# Reading an antibody interface on a bacterial acylphosphatase

The target was a bacterial acylphosphatase, a small enzyme of the family that hydrolyses acyl phosphates.

Target sequence: MQGAVLIEARRIRVTGRVQGVGFRYFSCEQARRQGLLGWVQNEPDGAVTGWLQGNTEAVQRMLLWLEQGPDAARVLLLEVETCELDPGLQGFDIRR

The binder was an antibody Fv, a heavy-chain and a light-chain variable domain.

Starting binder sequence: VH: EVQLVESGGGLVQPGGSLRLSCAASGFDVEYKEMHWVRQAPGKGLEWVASIKLTKGETSYADSVKGRFTISADTSKNTAYLQMNSLRAEDTAVYYCARKMVLFLDYWGQGTLVTVSS VL: DIQMTQSPSSLSASVGDRVTITCRASQSIRSYLAWYQQKPGKAPKLLIYSASSLYSGVPSRFSGSRSGTDFTLTISSLQPEDFATYYCQQYYSLPFTFGQGTKVEIK

Structure prediction before any mutation:
Amino acid sequence: MQGAVLIEARRIRVTGRVQGVGFRYFSCEQARRQGLLGWVQNEPDGAVTGWLQGNTEAVQRMLLWLEQGPDAARVLLLEVETCELDPGLQGFDIRR
Amino acid sequence: EVQLVESGGGLVQPGGSLRLSCAASGFDVEYKEMHWVRQAPGKGLEWVASIKLTKGETSYADSVKGRFTISADTSKNTAYLQMNSLRAEDTAVYYCARKMVLFLDYWGQGTLVTVSS
Amino acid sequence: DIQMTQSPSSLSASVGDRVTITCRASQSIRSYLAWYQQKPGKAPKLLIYSASSLYSGVPSRFSGSRSGTDFTLTISSLQPEDFATYYCQQYYSLPFTFGQGTKVEIK
Repeated sequence: MQGAVLIEARRIRVTGRVQGVGFRYFSCEQARRQGLLGWVQNEPDGAVTGWLQGNTEAVQRMLLWLEQGPDAARVLLLEVETCELDPGLQGFDIRR
Repeated sequence: EVQLVESGGGLVQPGGSLRLSCAASGFDVEYKEMHWVRQAPGKGLEWVASIKLTKGETSYADSVKGRFTISADTSKNTAYLQMNSLRAEDTAVYYCARKMVLFLDYWGQGTLVTVSS
Repeated sequence: DIQMTQSPSSLSASVGDRVTITCRASQSIRSYLAWYQQKPGKAPKLLIYSASSLYSGVPSRFSGSRSGTDFTLTISSLQPEDFATYYCQQYYSLPFTFGQGTKVEIK
């Protein structure tokens, strides 16, 4: 049994060769393994944006994973902003 | 792969100036936060300064504000620490470090600055 | 500024001992706490991030925990290569601040 669980939310923006390389699929898979709520979405300018919400330790592990990305991706920049919790999130999904 | 190499340390008199360099390889300094952390002989670690080029932001510890300036040159993939009005208490090994996401993961070997009469 | 109070300042231990080092933050830093190992003449090396997460390549005998603003680094069975100085560091806000260090010496 763990001690008190801290919950946080982060908005992310990932720049680089991150579309068309399985980035959203593997990110969603990783986030679900970590027990996170949120979403990832392709942007018209080629970036991937998303929302990570959950246990602060899981959020930090996910951020570390995102900086590397899956093998086919080339992450140039990961931007992270702190956000207020979104109580309406039900799971972790890929948005289009 | 990731490597940080500090240089420019040495012996300087109080009131003098030095410029430290941190040459990076294996990543681009333009896209990572670069930090300076110092350690006085036999003492603990003290954060000194940081630069985030994508936001044009610099930050300094109170102990060095107004005397030290952090900068970077993306064409040389190098961060710098300009140290002016040096004092004996600035004597330390100066490390540069890269911030990965939220924490410092790669550190250079350090360069010694000695401020003495 | 957030102060990090680390204890003990030093300890002596034998190979195989369980070693515990503590660090207290002067205010909430959530889980934004790292542990570093430093050997003489070398740069600090990251062991733990997010209070309890092992950094890549770090042996599983190292572990971290949090209770409120109290943080603990544990080495379950001390090895010869673990004799070093250990630092906690908060990365919740600038300025980043470190504990004063704990020197782990051979008994």

Binder residues carry the prefix H: or L: and are numbered sequentially along each chain; residues without a prefix belong to the target. The site centred on a helical stretch from Thr56 to Glu67, flanked by strand residues Glu8, Arg10 and Leu76 to Glu81, with Leu6 in a nearby loop. It mixed leucines with charged side chains. The heavy chain covered the Leu76 side and the light chain the Leu6 side, and both reached Gln60.

Structures and outcomes alike were computed: nothing was measured in a lab, and each effect was called from a structure prediction model's own confidence in the interface. A mutant predicted to be better became the next parent; otherwise the parent stayed.

## 1. H:Lys55 to Thr, H:Leu102 to Glu, L:Arg30 to Ser

In the parent, H:Lys55 (CDR-H2) only grazed Glu79. H:Leu102 (CDR-H3) packed against Gln60, and L:Arg30 (CDR-L1) packed against Leu6 and hydrogen-bonded to the backbone of Ile7.

Predicted affinity was about level, so the parent stayed. H:Glu102 made a salt bridge with Arg10 and a hydrogen bond to Gln60, while H:Thr55 had no steady contact and L:Ser30 touched Leu6 and Thr56 only lightly. The new charge pair may have offset the losses.

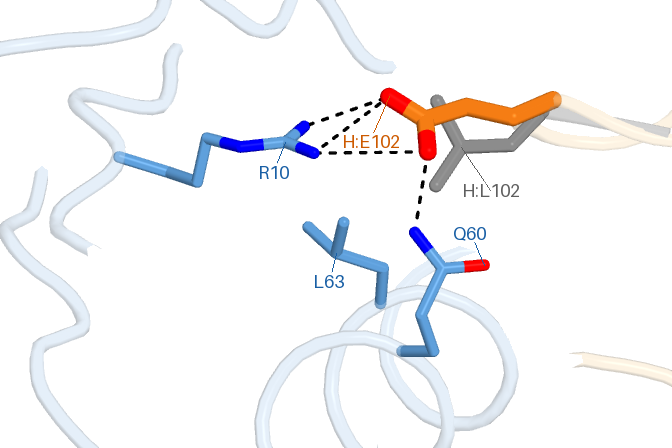
H:Leu102 to Glu near target Arg10, Gln60 and Leu63, with the old side chain gray, the new one orange and the target blue. In every panel, a dashed line is a polar contact in that particular model; the text goes by what most predictions agree on, which may be fewer bonds.

## 2. H:Leu102 to Asn

This mutation stood alone, at the same CDR-H3 leucine that packed on Gln60.

The mutant was predicted to bind far worse, and the parent was kept. The model did not settle on a reliable placement for H:Asn102, so there were no new contacts to read. Polarity alone is a poor explanation, since Glu was tolerated here in company; perhaps Asn lost the greasy contact without bringing a charge for Arg10.

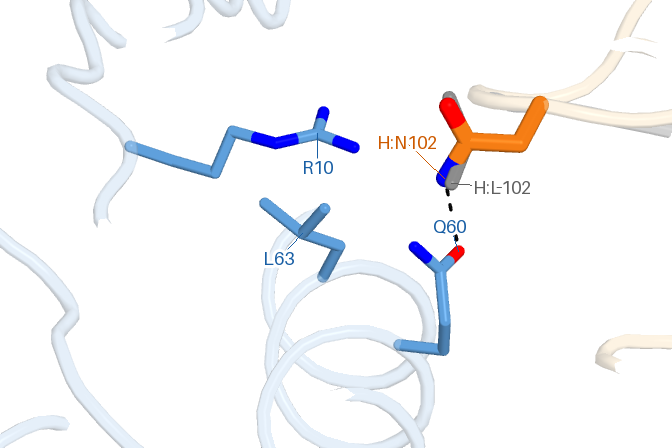
H:Leu102 to Asn near target Arg10, Gln60 and Leu63.

## 3. H:Lys32 to Tyr, H:Met100 to Tyr

H:Lys32 (CDR-H1) held a salt bridge with Glu67. H:Met100 (CDR-H3) packed on Leu64 and the same Glu67.

Together the mutations were expected to hurt badly, and neither went forward. Neither tyrosine could be placed with confidence. Tyrosine carries no positive charge to pair with Glu67, which probably mattered, but the two changes were not separated.

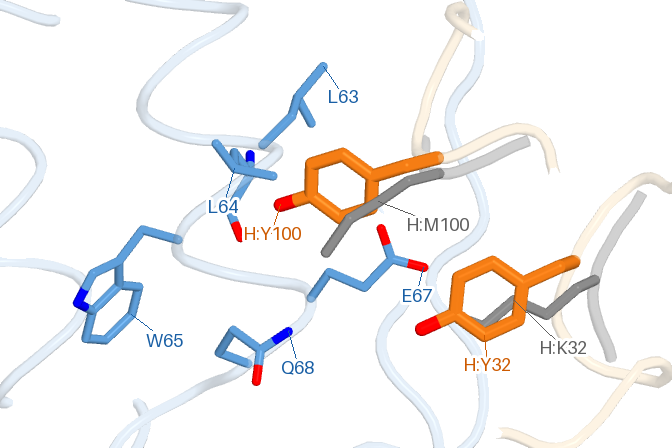
H:Met100 to Tyr and H:Lys32 to Tyr, laid onto the parent's pose, near target Leu63, Leu64, Trp65, Glu67 and Gln68.

## 4. H:Phe103 to Trp, L:Tyr91 to Phe

H:Phe103 (CDR-H3) had only a light contact with Leu64. L:Tyr91 (CDR-L3) both packed on and hydrogen-bonded to Gln60.

Predicted affinity fell sharply, leaving the parent unchanged. The new side chains had no trustworthy position. Phenylalanine lacks tyrosine's hydroxyl and so could not replace its hydrogen bond, a plausible part of the loss; the bulkier tryptophan may have contributed too.

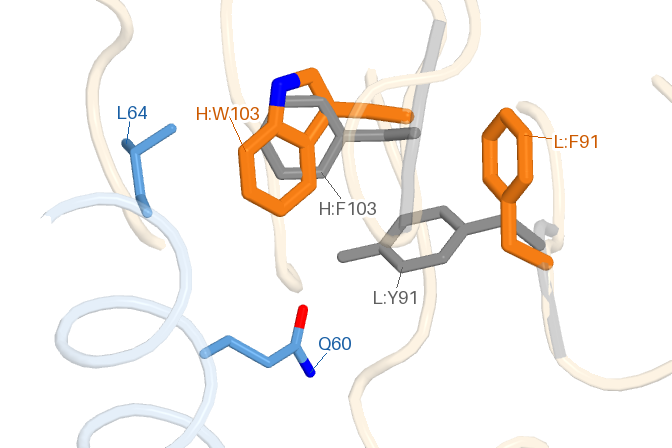
H:Phe103 to Trp and L:Tyr91 to Phe, laid onto the parent's pose, near target Gln60 and Leu64.

## 5. L:Ser31 to Val, L:Tyr91 to Ala

L:Ser31 (CDR-L1) lightly touched Leu6, Thr56, Glu57 and Gln60. L:Tyr91 again supplied its packing and hydrogen bond at Gln60.

This mutant, too, was predicted to bind far worse, and was dropped. No dependable pose emerged for either new residue. Alanine has neither the ring nor the hydroxyl of tyrosine, and valine lacks serine's hydroxyl; either loss could have weighed.

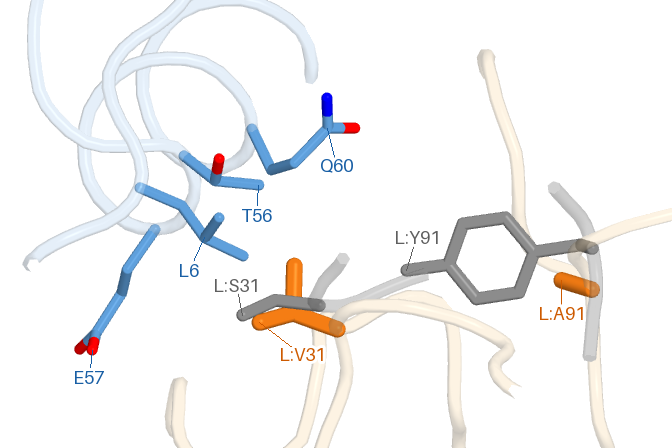
L:Ser31 to Val and L:Tyr91 to Ala near target Leu6, Thr56, Glu57 and Gln60.

## 6. H:Val101 to Phe, L:Ser52 to Thr

H:Val101 (CDR-H3) packed among Leu63, Glu67 and Leu78. L:Ser52 (CDR-L2) hydrogen-bonded to Glu57.

The pair was expected to hurt, and by a wide margin; the parent stood. The model gave no reliable new contacts. Phenylalanine is much larger than valine and may not have fitted, though the threonine cannot be cleared of blame.

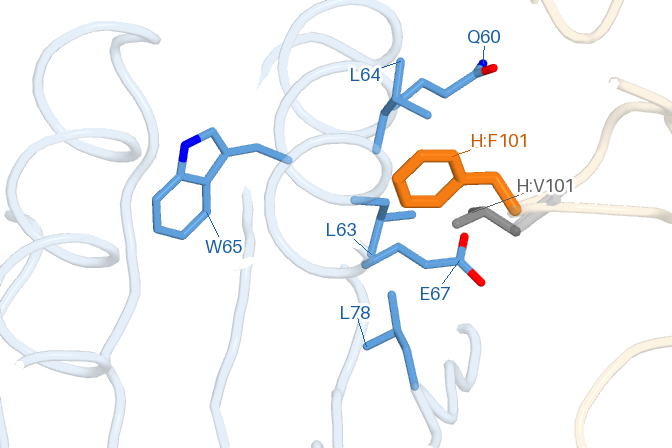
H:Val101 to Phe, laid onto the parent's pose, near target Gln60, Leu63, Leu64, Trp65, Glu67 and Leu78.

## 7. L:Ser53 to Leu, L:Tyr91 to Gln

L:Ser53 (CDR-L2) came into slight contact with Glu57 and Arg61. L:Tyr91 was the same Gln60 partner as before.

Again predicted affinity dropped a long way, and the parent carried on. Where the new side chains would sit was uncertain. Glutamine can form hydrogen bonds but has no aromatic ring, so polarity by itself may not have been enough at L:91. Leucine beside charged residues was a second possible cause.

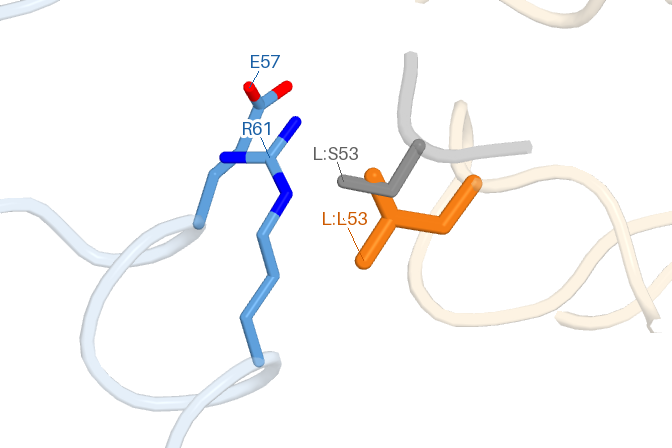
L:Ser53 to Leu near target Glu57 and Arg61.

## 8. H:Leu102 to Met, L:Tyr32 to Leu

H:Leu102 packed on Gln60. L:Tyr32 (CDR-L1) packed on, and hydrogen-bonded to, both Glu8 and Arg10.

The mutant was predicted to bind much worse and was set aside. Its side chains were not confidently placed. Leucine could not supply tyrosine's hydrogen bonds to two charged residues, a likely cost, although methionine changed the neighbouring contact at the same time.

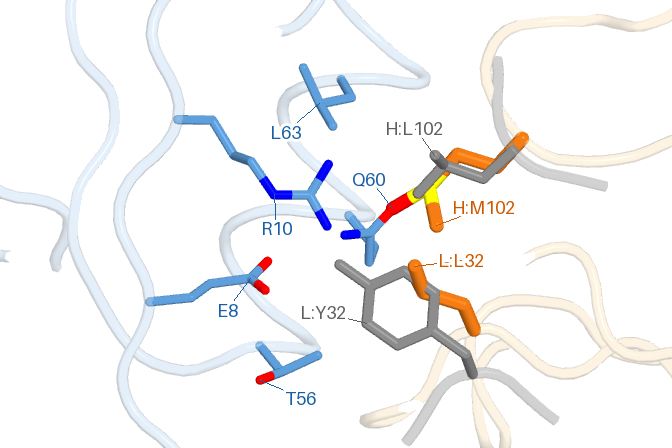
L:Tyr32 to Leu and H:Leu102 to Met near target Glu8, Arg10, Thr56, Gln60 and Leu63.

## 9. L:Arg30 to Leu, L:Ser50 to Arg

L:Arg30 packed on Leu6 and hydrogen-bonded to the backbone of Ile7. L:Ser50 (CDR-L2) packed on and hydrogen-bonded to Gln60.

A large fall in predicted affinity followed, with no change of parent. The new contacts could not be resolved. One possibility is that an arginine at L:50 met like charge from nearby Arg61.

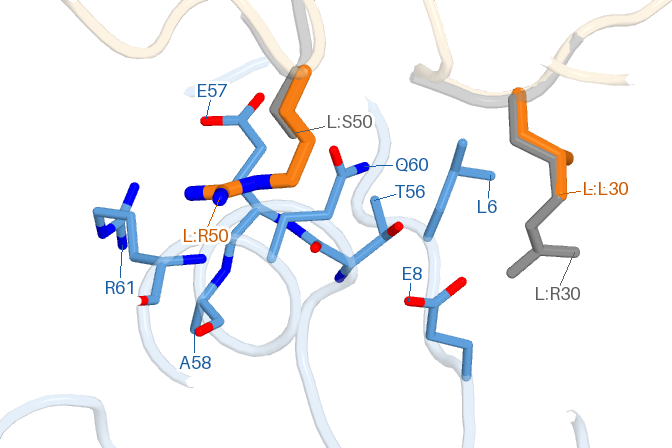
L:Ser50 to Arg and L:Arg30 to Leu, laid onto the parent's pose, near target Leu6, Glu8, Thr56, Glu57, Ala58, Gln60 and Arg61.

## 10. H:Leu102 to Ile, H:Phe103 to Ile, L:Tyr32 to Phe

H:Leu102 packed on Gln60, H:Phe103 grazed Leu64, and L:Tyr32 bonded to and packed on Glu8 and Arg10.

The mutant was predicted to bind worse, a plain loss, and the parent stayed. Here the contacts were visible: H:Ile102 kept Gln60 and H:Ile103 packed on Leu64, but L:Phe32 shifted to Thr56 and Gln60. Without a hydroxyl it lost the hydrogen bonds to Glu8 and Arg10, which probably outweighed the added packing.

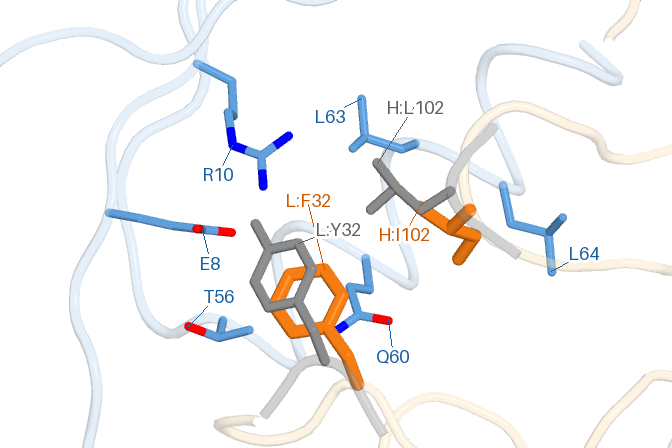
L:Tyr32 to Phe and H:Leu102 to Ile near target Glu8, Arg10, Thr56, Gln60, Leu63 and Leu64.

## 11. L:Tyr49 to Gln, L:Ser52 to Thr

L:Tyr49, a framework residue, packed on Arg61 and Leu64. L:Ser52 hydrogen-bonded to Glu57.

Predicted affinity fell far, and the parent was retained. No firm pose was available to explain it. Glutamine has no aromatic ring to lay against Leu64, which may have counted, but the threonine came along with it.

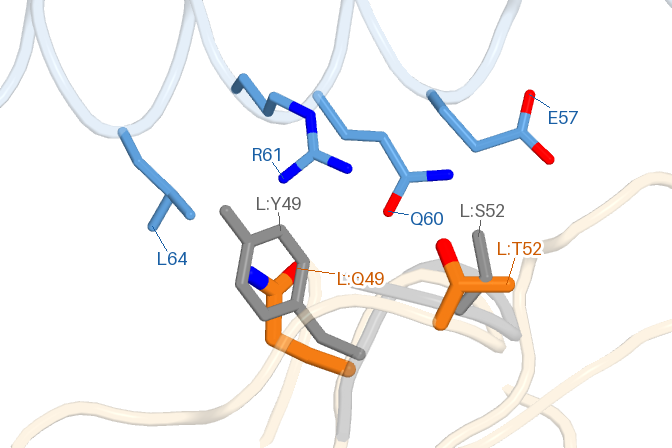
L:Tyr49 to Gln and L:Ser52 to Thr near target Glu57, Gln60, Arg61 and Leu64.

## 12. L:Ser31 to Ala, L:Tyr91 to Phe

L:Ser31 made light contacts with Leu6, Thr56, Glu57 and Gln60, and L:Tyr91 packed on and bonded to Gln60.

Once more the mutant was predicted to be far worse, and the parent held. The modelled side chains were too uncertain to interpret. Both mutations removed a hydroxyl, so lost polar contact is a reasonable guess, not a proven one.

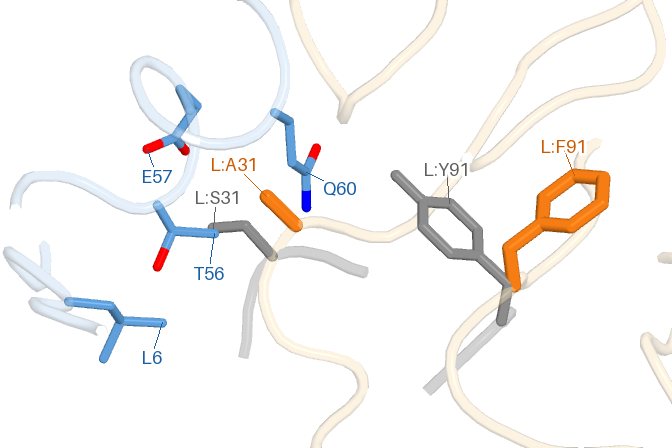
L:Ser31 to Ala and L:Tyr91 to Phe near target Leu6, Thr56, Glu57 and Gln60.

## 13. L:Arg30 to Leu, L:Ser50 to Ile

L:Arg30 and L:Ser50 started from the same contacts as in mutant 9: Leu6 and the Ile7 backbone for one, Gln60 for the other.

Predicted affinity rose, and both mutations entered the new parent. L:Leu30 packed on Leu6, Glu8 and Thr56; L:Ile50 packed on Glu57, Gln60 and Arg61. Mutant 9 had the same L:Leu30, so the contrast points to L:50, where an uncharged, nonpolar side chain seemed to suit the surface better than arginine.

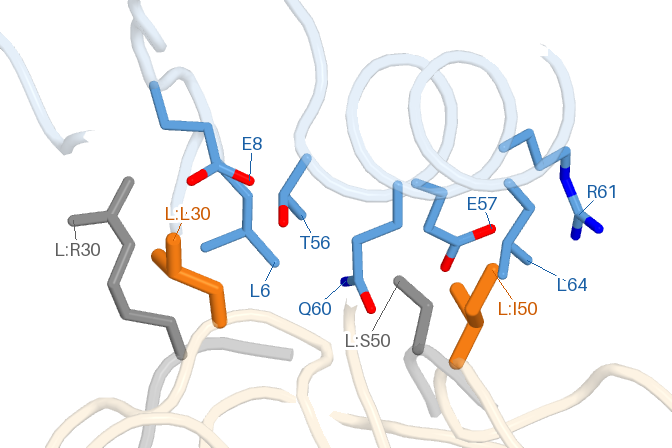
L:Ser50 to Ile and L:Arg30 to Leu near target Leu6, Glu8, Thr56, Glu57, Gln60, Arg61 and Leu64.

## 14. L:Ser52 to Arg

In this parent, L:Ser52 had only a faint contact with Glu57.

The mutation was expected neither to help nor to hurt noticeably, so the parent remained. L:Arg52 did pack on Glu57 and form a salt bridge with it. The opposite charges explain the contact; the contacts do not explain why it brought no predicted gain.

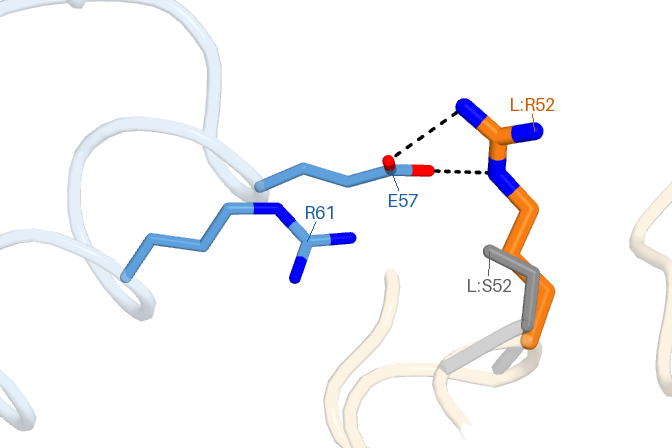
L:Ser52 to Arg near target Glu57 and Arg61.

## 15. H:Lys55 to Ala, H:Met100 to Ala, L:Tyr91 to His

H:Lys55 now had a salt bridge with Glu81, H:Met100 packed on Glu67, and L:Tyr91 hydrogen-bonded to Gln60.

The mutant was predicted to bind far worse, and none of its changes were kept. H:Ala55 had no steady contact, while H:Ala100 and L:His91 merely brushed Glu67 and Gln60. Losing the lysine's charge and the tyrosine's hydrogen bond together likely cost the most.

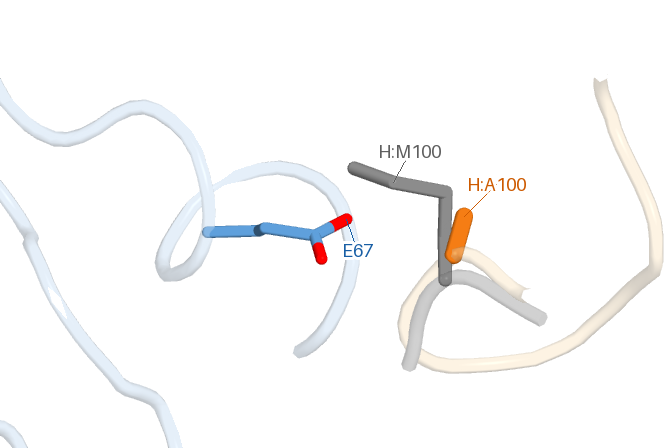
H:Met100 to Ala near target Glu67.

## 16. H:Thr54 to Ile, L:Leu30 to Gly, L:Ser31 to Thr

H:Thr54 (CDR-H2) packed on Leu77. L:Leu30 packed on Leu6, Glu8 and Thr56, and the backbone of L:Ser31 hydrogen-bonded to Gln60.

This combination was predicted to bind better and became the parent. H:Ile54 still packed on Leu77, and L:Gly30 kept only light contacts. L:Thr31 hydrogen-bonded to Thr56, Gln60 and the backbone of Glu57. Those added polar contacts may have paid for the lost leucine, though the three mutations were never separated.

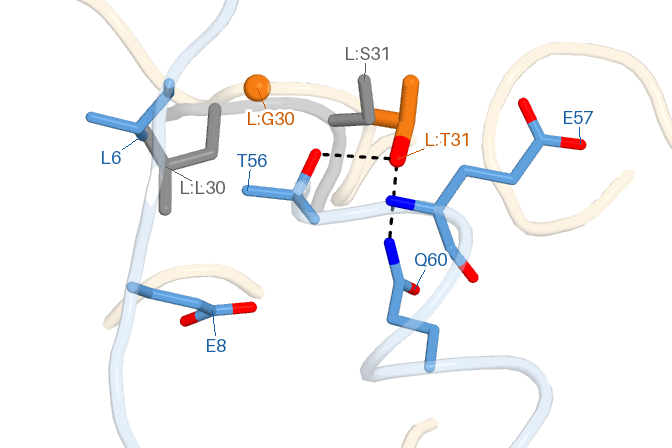
L:Ser31 to Thr and L:Leu30 to Gly near target Leu6, Glu8, Thr56, Glu57 and Gln60.

## 17. H:Met100 to Ser

H:Met100 packed on Glu67 in CDR-H3.

As a lone mutation it was predicted to help, and H:Ser100 joined the parent. The serine itself barely met Glu67, but H:Lys55 formed a salt bridge with Glu81. A smaller side chain may simply have sat more easily here than a large nonpolar one beside an acid.

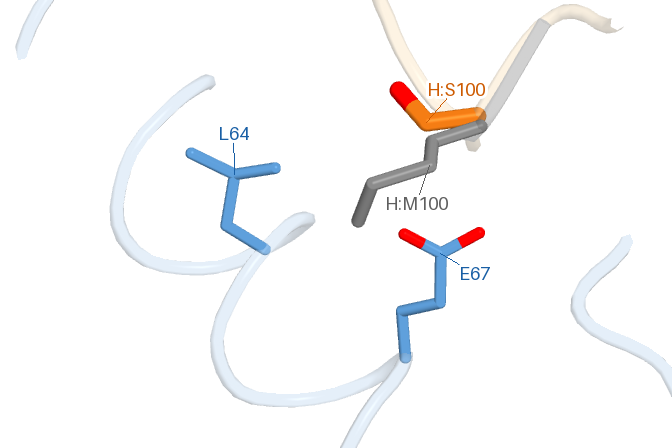
H:Met100 to Ser near target Leu64 and Glu67.

## 18. H:Tyr31 to His, H:Ser100 to Ala

H:Tyr31 (CDR-H1) packed on Leu76 and Leu77; H:Ser100 lightly touched Glu67.

Predicted affinity was essentially unchanged, and the parent stood. H:His31 packed on the same two leucines, and H:Ala100 had the same slight contact as serine. Both ring-bearing residues could cover the leucines, and the serine hydroxyl seemed dispensable.

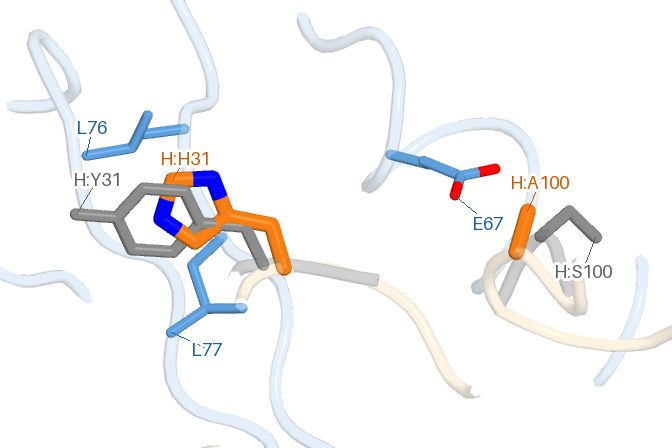
H:Tyr31 to His and H:Ser100 to Ala near target Glu67, Leu76 and Leu77.

## The final design

The best design was the parent left by mutant 17. It carried H:Thr54 to Ile, H:Met100 to Ser, L:Arg30 to Gly, L:Ser31 to Thr and L:Ser50 to Ile, and was predicted to bind far better than the start.

Final binder sequence: VH: EVQLVESGGGLVQPGGSLRLSCAASGFDVEYKEMHWVRQAPGKGLEWVASIKLIKGETSYADSVKGRFTISADTSKNTAYLQMNSLRAEDTAVYYCARKSVLFLDYWGQGTLVTVSS VL: DIQMTQSPSSLSASVGDRVTITCRASQSIGTYLAWYQQKPGKAPKLLIYIASSLYSGVPSRFSGSRSGTDFTLTISSLQPEDFATYYCQQYYSLPFTFGQGTKVEIK

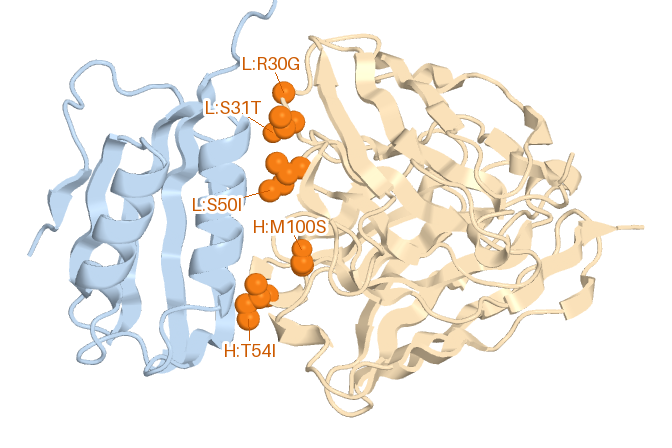
The whole final complex, with the target pale blue, the binder pale orange and the side chains that differ from the start as orange spheres.

## What this target wants from a binder

The predictions favored a heavy chain that matched both grease and charge. H:Tyr31 and H:Ile54 covered Leu76 and Leu77, and H:Val101 sat among Leu63, Leu64 and Leu78. H:Lys32 faced Glu67 and H:Lys55 faced Glu81, so positive side chains suited both places, though their replacements were tried only in company. At H:100, small residues did well. At H:102, leucine was the safest choice, and asparagine was the clearest single mutation to avoid.

On the light chain, L:Tyr91 at Gln60 looked hard to replace: Phe, Ala, Gln and His all appeared in much weaker mutants, always with partners. L:Tyr32 deserved similar caution, because it combined a ring with hydrogen bonds to Glu8 and Arg10. L:50 favored isoleucine over arginine. L:31 favored a hydroxyl, with threonine in the best design, while L:30 could be as small as glycine. Finally, L:Arg52 showed that a new salt bridge need not bring a predicted gain. Whether any of these designs truly binds remains unknown.